# Fitting a nanobody to a winged helix-turn-helix protein

The surface this nanobody covers is made of short stretches of helix and the loops beside them, with nonpolar side chains lying among charged ones. It belongs to a winged helix-turn-helix DNA-binding protein from Hymenobacter. All structures and binding effects described here are computed, and none is measured.

Target sequence: MQPIETTATPADLRLLLPHGAIADIARNLKMSHTAVSKALQKARPAHPAVAEAIRLIKEAGSQAVLHDLNLLNQ

Starting nanobody: QVQLQESGGGVVGPGGSLRLACAFSGRISNIINGAWFRQTPGEERDFVAAIDVVLGRASYGDFVEGRFTITRDNAKNTVNLQMNFLKPEDTADYYCAAATGRLSKPLKVYWGQGTQVTVSS

A model of the two together, with the target as the first chain:
């Protein structure tokens, strides 16, 4: 079932990334912005840009968890 | 520190088949996926296929249309591309790629030197 409130691209990883991430991925992997954006839009399993995007999403989440844990220990 | 060697390219008639292989050597323990891209002169590399080395999930470029299959062989440290029903528009240099990395480090992509596939009547 497609998300009611968005266009027909429910697995669009670009929505989960911090600002500037597409440019960073493109630079780090030496790919064009367009190639990165398309791969993320399609969420292609195992594609290098998708793998890097997932790494960035996980890294951001891990930092948030560490921050919350530090607050609990105060 | 990862070396990639492609093989299996060549000349084939329309509708024919080829099997490409990509052998990984060097510091391969950090490889998380393998992939194939293709390129014609003056164009960017176009995505063909990728496979997760651990779980074996695969994805394909839209133009593949079910004609190609990417597989892995962990015993031989290879990633292979079976190409069936080849068309003249599949003519290109085919490049193997391997991505390495861990959660806290950006991925690094290694590229092979390419193997030519020519589909002609």
């Amino acid at each position: 079932m497609q998300p009611i409130e968005t266009t027909a691209t429910p697995a669009d990883l670009r929505l989960l990334l911090p600002h500037g991430a597409i440019a960073d991925i493109a630079r780090n992997l030496k790919m064009s912005h367009t190639a990165v954006s398309k791969a993320l839009q399609k969420a292609r399993p195992a594609h290098p840009a998708v793998a890097e995007a997932i790494r960035l999403i996980k890294e951001a989440g891990s930092q948030a968890v560490l921050h919350d844990l530090n607050l609990l220990n105060q | 520190q990862v070396q990639l060697q492609e093989s299996g390219g060549g000349v084939v008639g329309p509708g024919g088949s080829l099997r490409l292989a990509c052998a990984f050597s060097g510091r391969i323990s950090n490889i998380i996926n393998g992939a194939w891209f293709r390129q014609t002169p003056g164009e960017e590399r176009d995505f063909v296929a990728a496979i997760d080395v651990v779980l074996g999930r695969a994805s394909y470029g839209d133009f593949v249309e079910g004609r190609f299959t990417i597989t892995r062989d962990n015993a031989k440290n290879t990633v292979n591309l079976q190409m069936n029903f080849l068309k003249p528009e599949d003519t290109a240099d085919y490049y193997c790629a391997a991505a390495t990395g861990r959660l806290s480090k950006p991925l690094k992509v290694y590229w092979g030197q390419g193997t030519q596939v020519t589909v002609s009547s």

Residues are numbered sequentially along each chain, not by an antibody scheme, and belong to the binder unless marked as the target's. Each mutant is compared with its parent, the best design up to that point.

At the start, the binding loops CDR1 and CDR2 meet the target loop around Pro45 and Ala46, while CDR3 lies against target Leu29, Ala51 and Glu52. In the framework, Phe37 rests on target Pro48, and Asp62 forms salt bridges with target Lys42 and Arg44.

## CDR3 and the target helices

What happens when Gly101 in CDR3 changes to Leu? Predicted affinity is much higher, and this mutant becomes the parent. Neither residue holds a steady contact with the target at this stage, so contacts do not explain the gain. Leucine allows fewer backbone shapes than glycine and may help settle the loop.

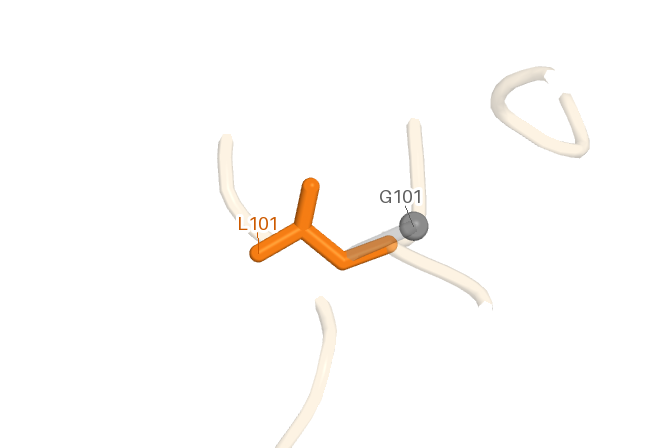
Gly101 to Leu, with the old residue gray and the new one orange; target residues, blue in close-ups, are too distant to appear here. Here and below, any dashes link polar atoms that lie close in one sampled model; the text follows the consensus of the predictions, so the two can differ.

How does a mutant fare with Ile32 to Phe in CDR1, Ile51 to Lys and Ala58 to Val in CDR2, and Val109 to Pro in CDR3? It ranks far lower and is dropped. In the parent, Val109 lies against target Leu29, while the other three only graze target Ala51, Ala46 and Pro45, respectively. The mutant cannot be placed reliably on the target. Proline restricts the backbone and lysine puts a charge in a hydrophobic position, but no single substitution can be blamed.

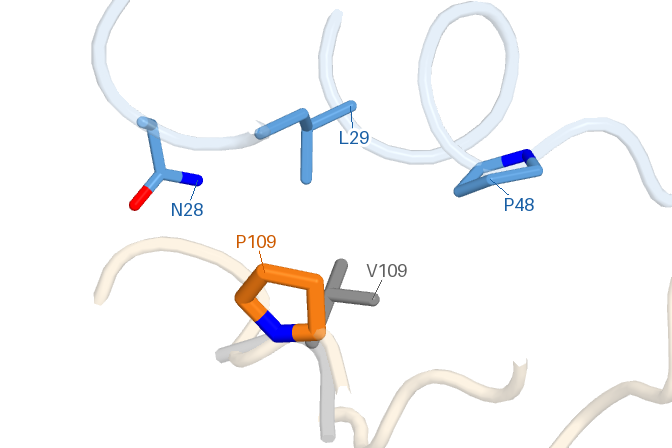
Val109 to Pro, beside target Asn28, Leu29 and Pro48.

What does Leu107 to Met do in CDR3? It is predicted to bind worse, so leucine stays. Both side chains sit against target Ala51 and Glu52, and both residues make a backbone hydrogen bond to that glutamate. Methionine even adds a backbone bond to target Asn28, so the contacts leave the loss unexplained. Its more flexible chain may cost more to hold still in this setting.

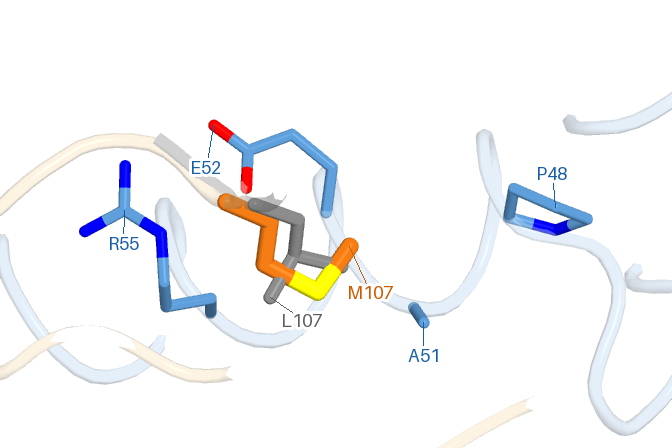
Leu107 to Met, with target Pro48, Ala51, Glu52 and Arg55.

What if Leu107 to Met comes with Pro106 to Gly next door? Predicted affinity is far lower, and neither is kept. The parent's Pro106 rests against target Asn28, beside the contacts of Leu107, whereas the mutant has no dependable bound position. Replacing the most rigid residue with the most flexible one could loosen this stretch, though the pair does not isolate that effect.

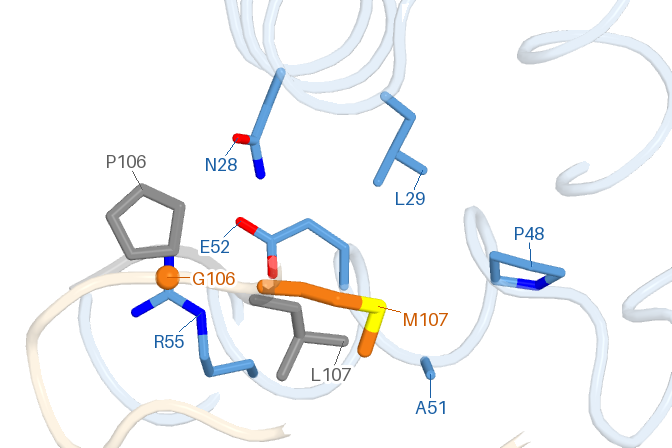
Pro106 to Gly and Leu107 to Met, near target Asn28, Ala51 and Glu52.

Do Arg57 to Gly and Ser59 to Gly in CDR2, with Pro106 to Gln and Leu107 to Tyr in CDR3, help or hurt? They are expected to hurt greatly, and the parent stands. Arg57 only brushes the target loop, but Ser59 lies against target Arg44 and Pro45 and hydrogen bonds to the latter's backbone. The CDR3 substitutions replace the residues facing target Asn28, Ala51 and Glu52. With both regions altered and no trustworthy model of the complex, the cause stays open.

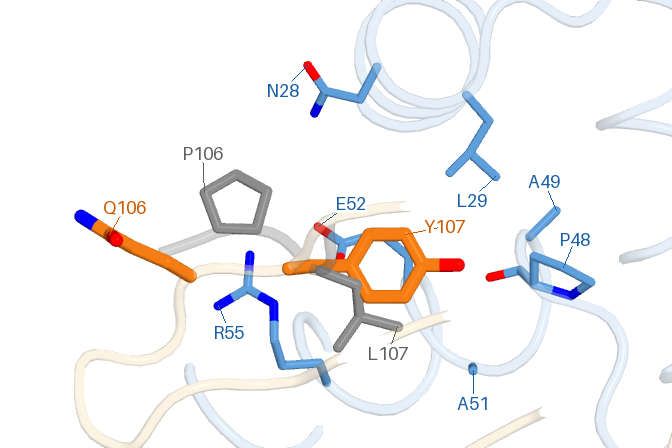
Pro106 to Gln and Leu107 to Tyr, laid onto the parent's pose near target Asn28, Ala51 and Glu52.

What does Pro106 to Gly do alone? This mutant ranks far lower and is set aside. Where proline meets target Asn28 in the parent, glycine leaves the whole binding arrangement uncertain. This one substitution is enough for a large predicted loss, perhaps because the proline ring supplies both a packing surface and a fixed bend in CDR3.

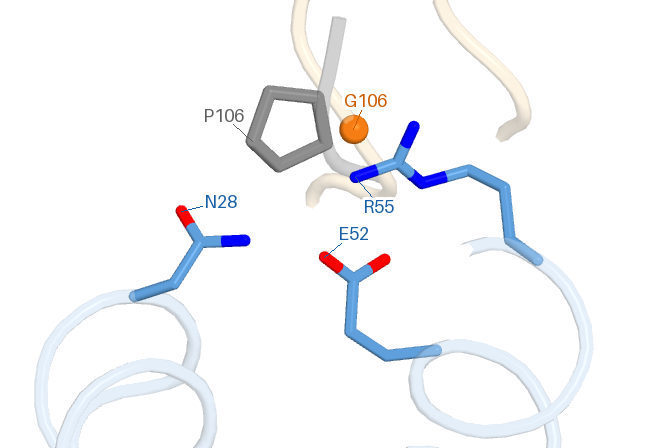
Pro106 to Gly, with target Asn28, Glu52 and Arg55.

## Around target Ala46, Pro48 and the adjoining helix

How does Asn33 to Ile in CDR1 compare with the parent? It is predicted to bind worse and is not kept. Asparagine touches target Ala46 and hydrogen bonds to its backbone. Isoleucine keeps the touch and reaches target Pro48, but its side chain cannot make the bond, and Ala35 and Phe37 lose their own contacts with that proline. Here the new nonpolar contact apparently fails to repay those losses.

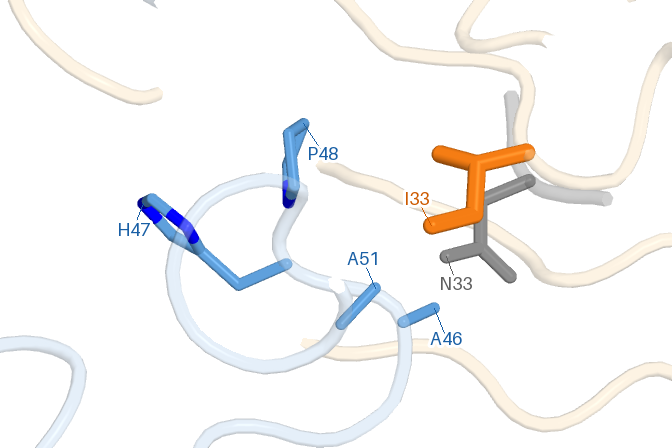
Asn33 to Ile, facing target Ala46, His47 and Pro48.

What follows from Asp52 to Arg in CDR2? Predicted affinity is much lower, so aspartate remains. It makes only glancing contact with target Ala46, yet the arginine mutant finds no convincing placement. A longer side chain of opposite charge may disturb CDR2 or be unwelcome near the target's basic residues.

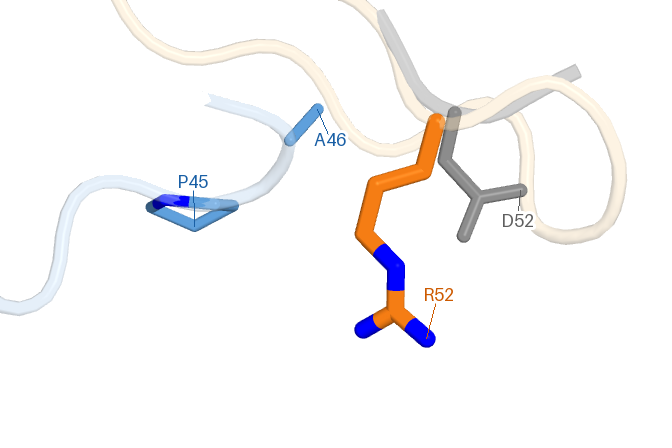
Asp52 to Arg, laid onto the parent's pose beside target Pro45 and Ala46.

Where does Leu107 to Asn rank? It ranks far below the parent and is discarded. Leucine covers target Ala51 and Glu52, while the mutant's position is too uncertain to assign contacts. Asparagine is similar in size but polar, which suggests that this site favors a nonpolar side chain.

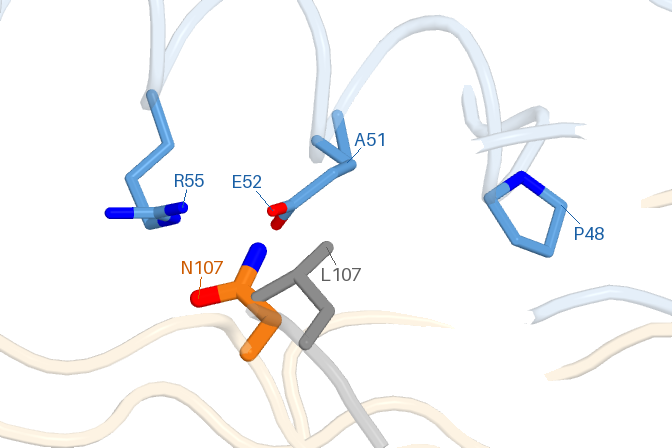
Leu107 to Asn, with target Pro48, Ala51, Glu52 and Arg55.

What comes of pairing Ala99 to Ile with Leu103 to Ser in CDR3? The mutant is predicted to bind better, and both substitutions join Leu101 in the new parent. Ala99 has no lasting target contact, but the larger isoleucine reaches target Pro48. Position 103 makes no steady contact before or after. Meanwhile, Ala35 lets go of target Pro48, and Val109 of target Leu29. Nonpolar packing against the proline ring is a plausible source of the gain, although neither substitution is tested alone.

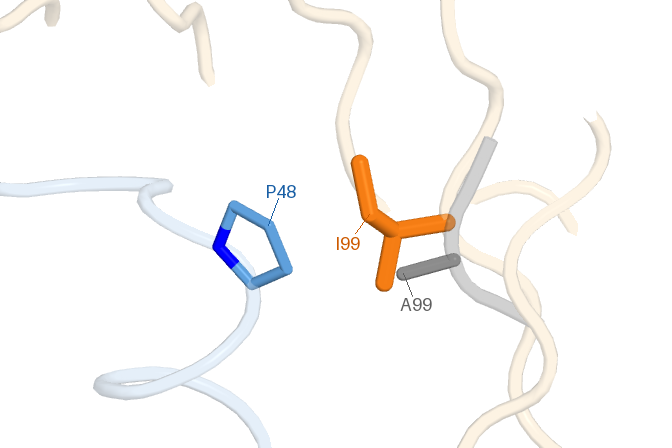
Ala99 to Ile, next to target Pro48.

How does Pro106 to Gly behave in this new parent? It again ranks far lower, and proline stays. This time the contacts can be read: the packing against target Asn28 disappears, glycine only skims target Arg55, and Leu107 loses its hold on that arginine. The effect on a neighbor supports the idea that proline organizes the loop.

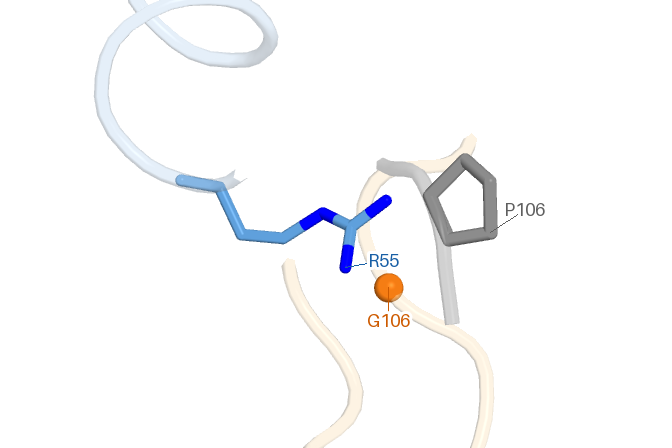
Pro106 to Gly near target Arg55, with the parent laid onto the mutant's pose.

What about Gly34 to Met in CDR1 together with Asp52 to Arg? The pair is expected to hurt badly and is left behind. Position 34 has no stable target contact in either form, while Arg52 presses on target Ala46 more fully than aspartate does. That contact does not explain the loss, but the result agrees with the poor prediction for Arg52 alone.

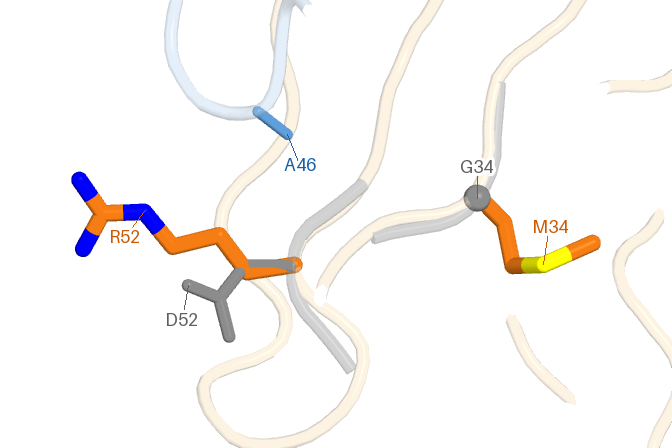
Gly34 to Met and Asp52 to Arg, with target Ala46.

## Across the binding loops and framework

What is the effect of Ala50 to Val and Ser59 to Leu in CDR2, plus Ile99 to Trp and Pro106 to Tyr in CDR3? Predicted affinity is far lower, and none is retained. In the parent, Ala50 meets target Ala46, Ser59 bonds to target Pro45, Ile99 meets target Pro48, and Pro106 meets target Asn28. Every replacement is larger, and no reliable complex emerges. Crowding is one possible cause, as is losing the serine hydroxyl or the proline ring.

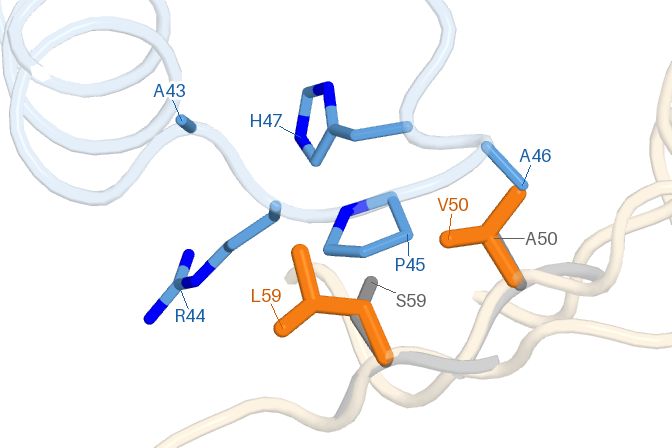
Ala50 to Val and Ser59 to Leu, laid onto the parent's pose by target Arg44, Pro45 and Ala46.

How do Ile51 to Trp and Pro106 to Arg fare together? The mutant is predicted to bind much worse, leaving the parent unchanged. Ile51 has only a marginal contact with target Ala46, and Pro106 leans on target Asn28; neither replacement can be located with confidence. The outcome fits a need for proline, though the bulky tryptophan may also contribute.

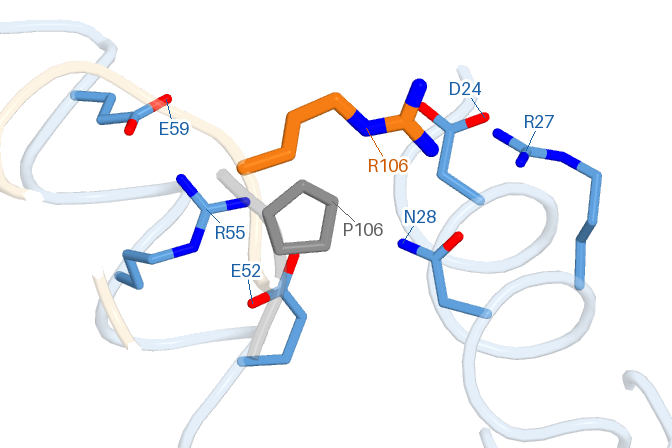
Pro106 to Arg, among target Asp24, Arg27, Asn28, Glu52 and Arg55.

What does Asn33 to Ile do now that Ile99 and Ser103 are present? It ranks lower once more and is not adopted. Isoleucine again touches target Ala46 and Pro48 at the price of the hydrogen bond. In the framework, Glu44 trades its hydrogen bond to target Ser32 for simple packing, Phe47 leaves target Arg44, and Arg45 comes against target Lys30. The lost bonds and those neighboring positive charges may account for the decline.

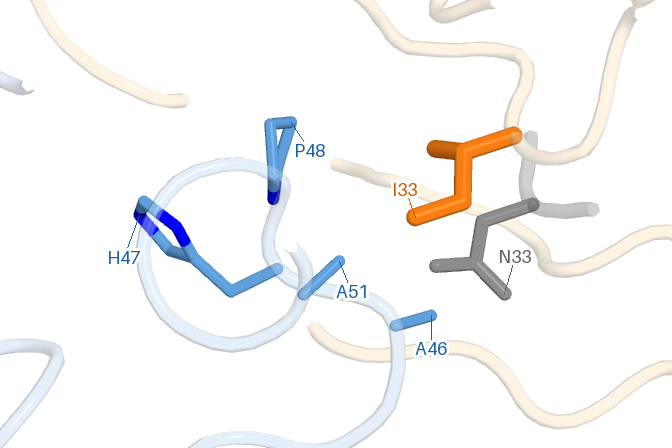
Asn33 to Ile, with target Ala46, Pro48 and Ala51.

And Asn33 to Arg combined with Leu107 to Phe? Predicted affinity is much lower, and both are rejected. Arg33 lies against target Ala51, giving up the bond to target Ala46. Phe107 keeps its contacts with target Glu52 but exchanges target Ala51 and Arg55 for target Ile25, Asn28 and Leu29. The whole binder shifts: Phe37 moves from target Pro48 to Leu29, Phe47 and Ala50 lose contacts with the target loop, and Arg45 nears the like charge of target Lys30. The larger side chains seem to gain local contacts at the expense of the overall fit.

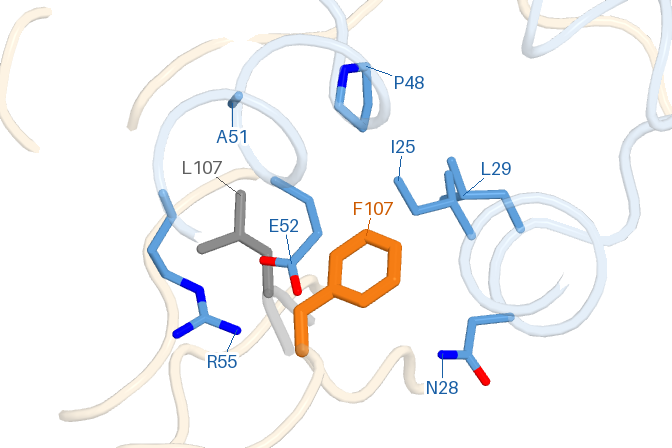
Leu107 to Phe, with target Ile25, Asn28, Leu29 and Glu52.

What results from Asn33 to Ile, Ala58 to Thr, Arg102 to Ser and Leu107 to Met, spread over all three loops? The mutant ranks higher and becomes the parent, with all four carried forward. Ile33 rests on target Pro48 instead of Ala46. Met107 leaves target Ala51 and Arg55 for the nonpolar target Leu29 and Pro48, keeping its packing and backbone bond with target Glu52. Thr58 grazes target Ala46 as well as Pro45, and Ser102 brushes target Arg55, where Arg102 has no steady contact.

The framework adjusts too. Arg45 gains a hydrogen bond between its backbone and that of target Lys30. Glu44 settles against target Met31 and Ser32 while losing its bond to the serine, and Phe47 and Ser59 stop packing against target Arg44. Ile33 and Met107 each rank lower alone in earlier parents, so their effect may depend on their company. Removing a positive charge near target Arg55 could also help, but the credit belongs to the set.

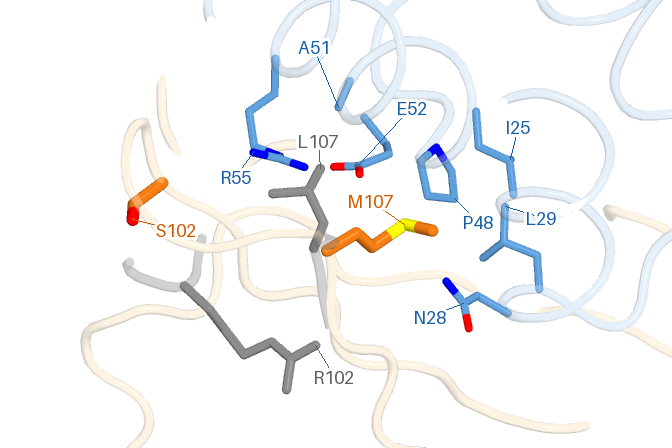
Leu107 to Met and Arg102 to Ser, with target Leu29, Pro48, Glu52 and Arg55.

Where do Gly34 to Met and Arg57 to Ser leave the design? Predicted affinity is about the same, and the parent is retained. Position 34 still makes no steady target contact. Arg57 lies against target Pro45, whereas serine only lightly touches target Pro45 and Ala46. The arginine's packing appears dispensable, unless the two substitutions offset each other.

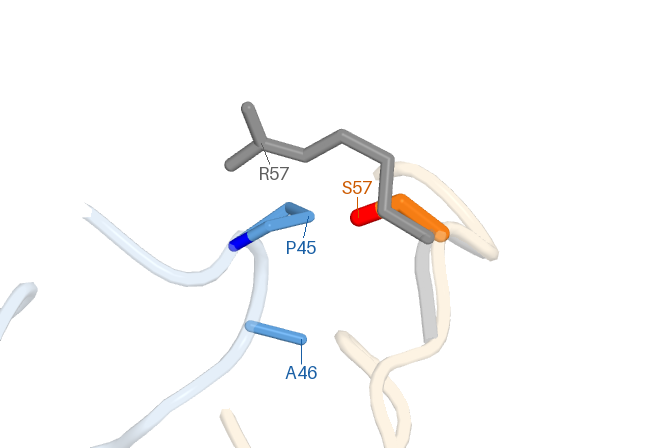
Arg57 to Ser, beside target Pro45 and Ala46.

## The whole interface

The best design carries Asn33 to Ile, Ala58 to Thr, Ala99 to Ile, Gly101 to Leu, Arg102 to Ser, Leu103 to Ser and Leu107 to Met. It ranks far higher than the starting nanobody, and its interface is predicted with confidence. Leu101, at first without a steady partner, now lies against target Ala51, Glu52 and Arg55.

Final nanobody: QVQLQESGGGVVGPGGSLRLACAFSGRISNIIIGAWFRQTPGEERDFVAAIDVVLGRTSYGDFVEGRFTITRDNAKNTVNLQMNFLKPEDTADYYCAAITLSSSKPMKVYWGQGTQVTVSS

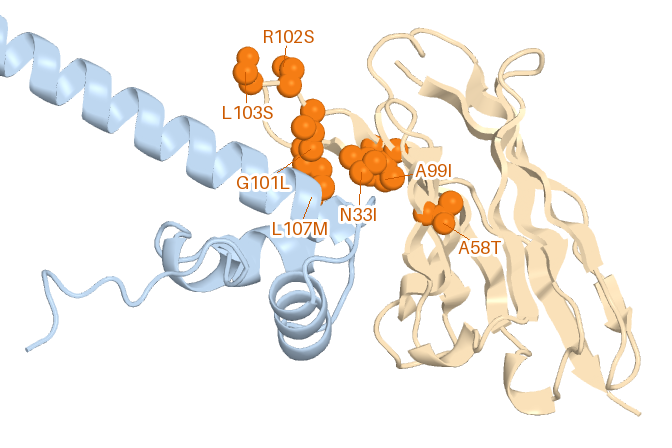
The final complex, with the target pale blue, the binder pale orange and side chains that differ from the start as orange spheres.

For this target, the predictions favor nonpolar side chains around its Pro48, supplied by Ile33, Phe37, Ile99 and Met107, and over its Leu29, covered by Met107, Val109 and Trp111. In CDR3 they favor leucine at 101, proline at 106, and leucine or methionine at 107. Methionine there and isoleucine at 33 are favored only in combination with Thr58 and Ser102; as single choices, Leu107 and the hydrogen-bonding Asn33 rank higher.

The favored design also has a small Ala50 against target Ala46 and a set of polar anchors. Ser59 bonds to the backbone of target Pro45, the backbones of Arg45, Tyr60 and Met107 bond to target Lys30, Arg44 and Glu52, and the acidic Asp62 pairs with target Lys38, Lys42 and Arg44. The predictions argue against replacing Pro106, putting asparagine at 107 or arginine at 52, and loading several packed positions with much bulkier side chains at once.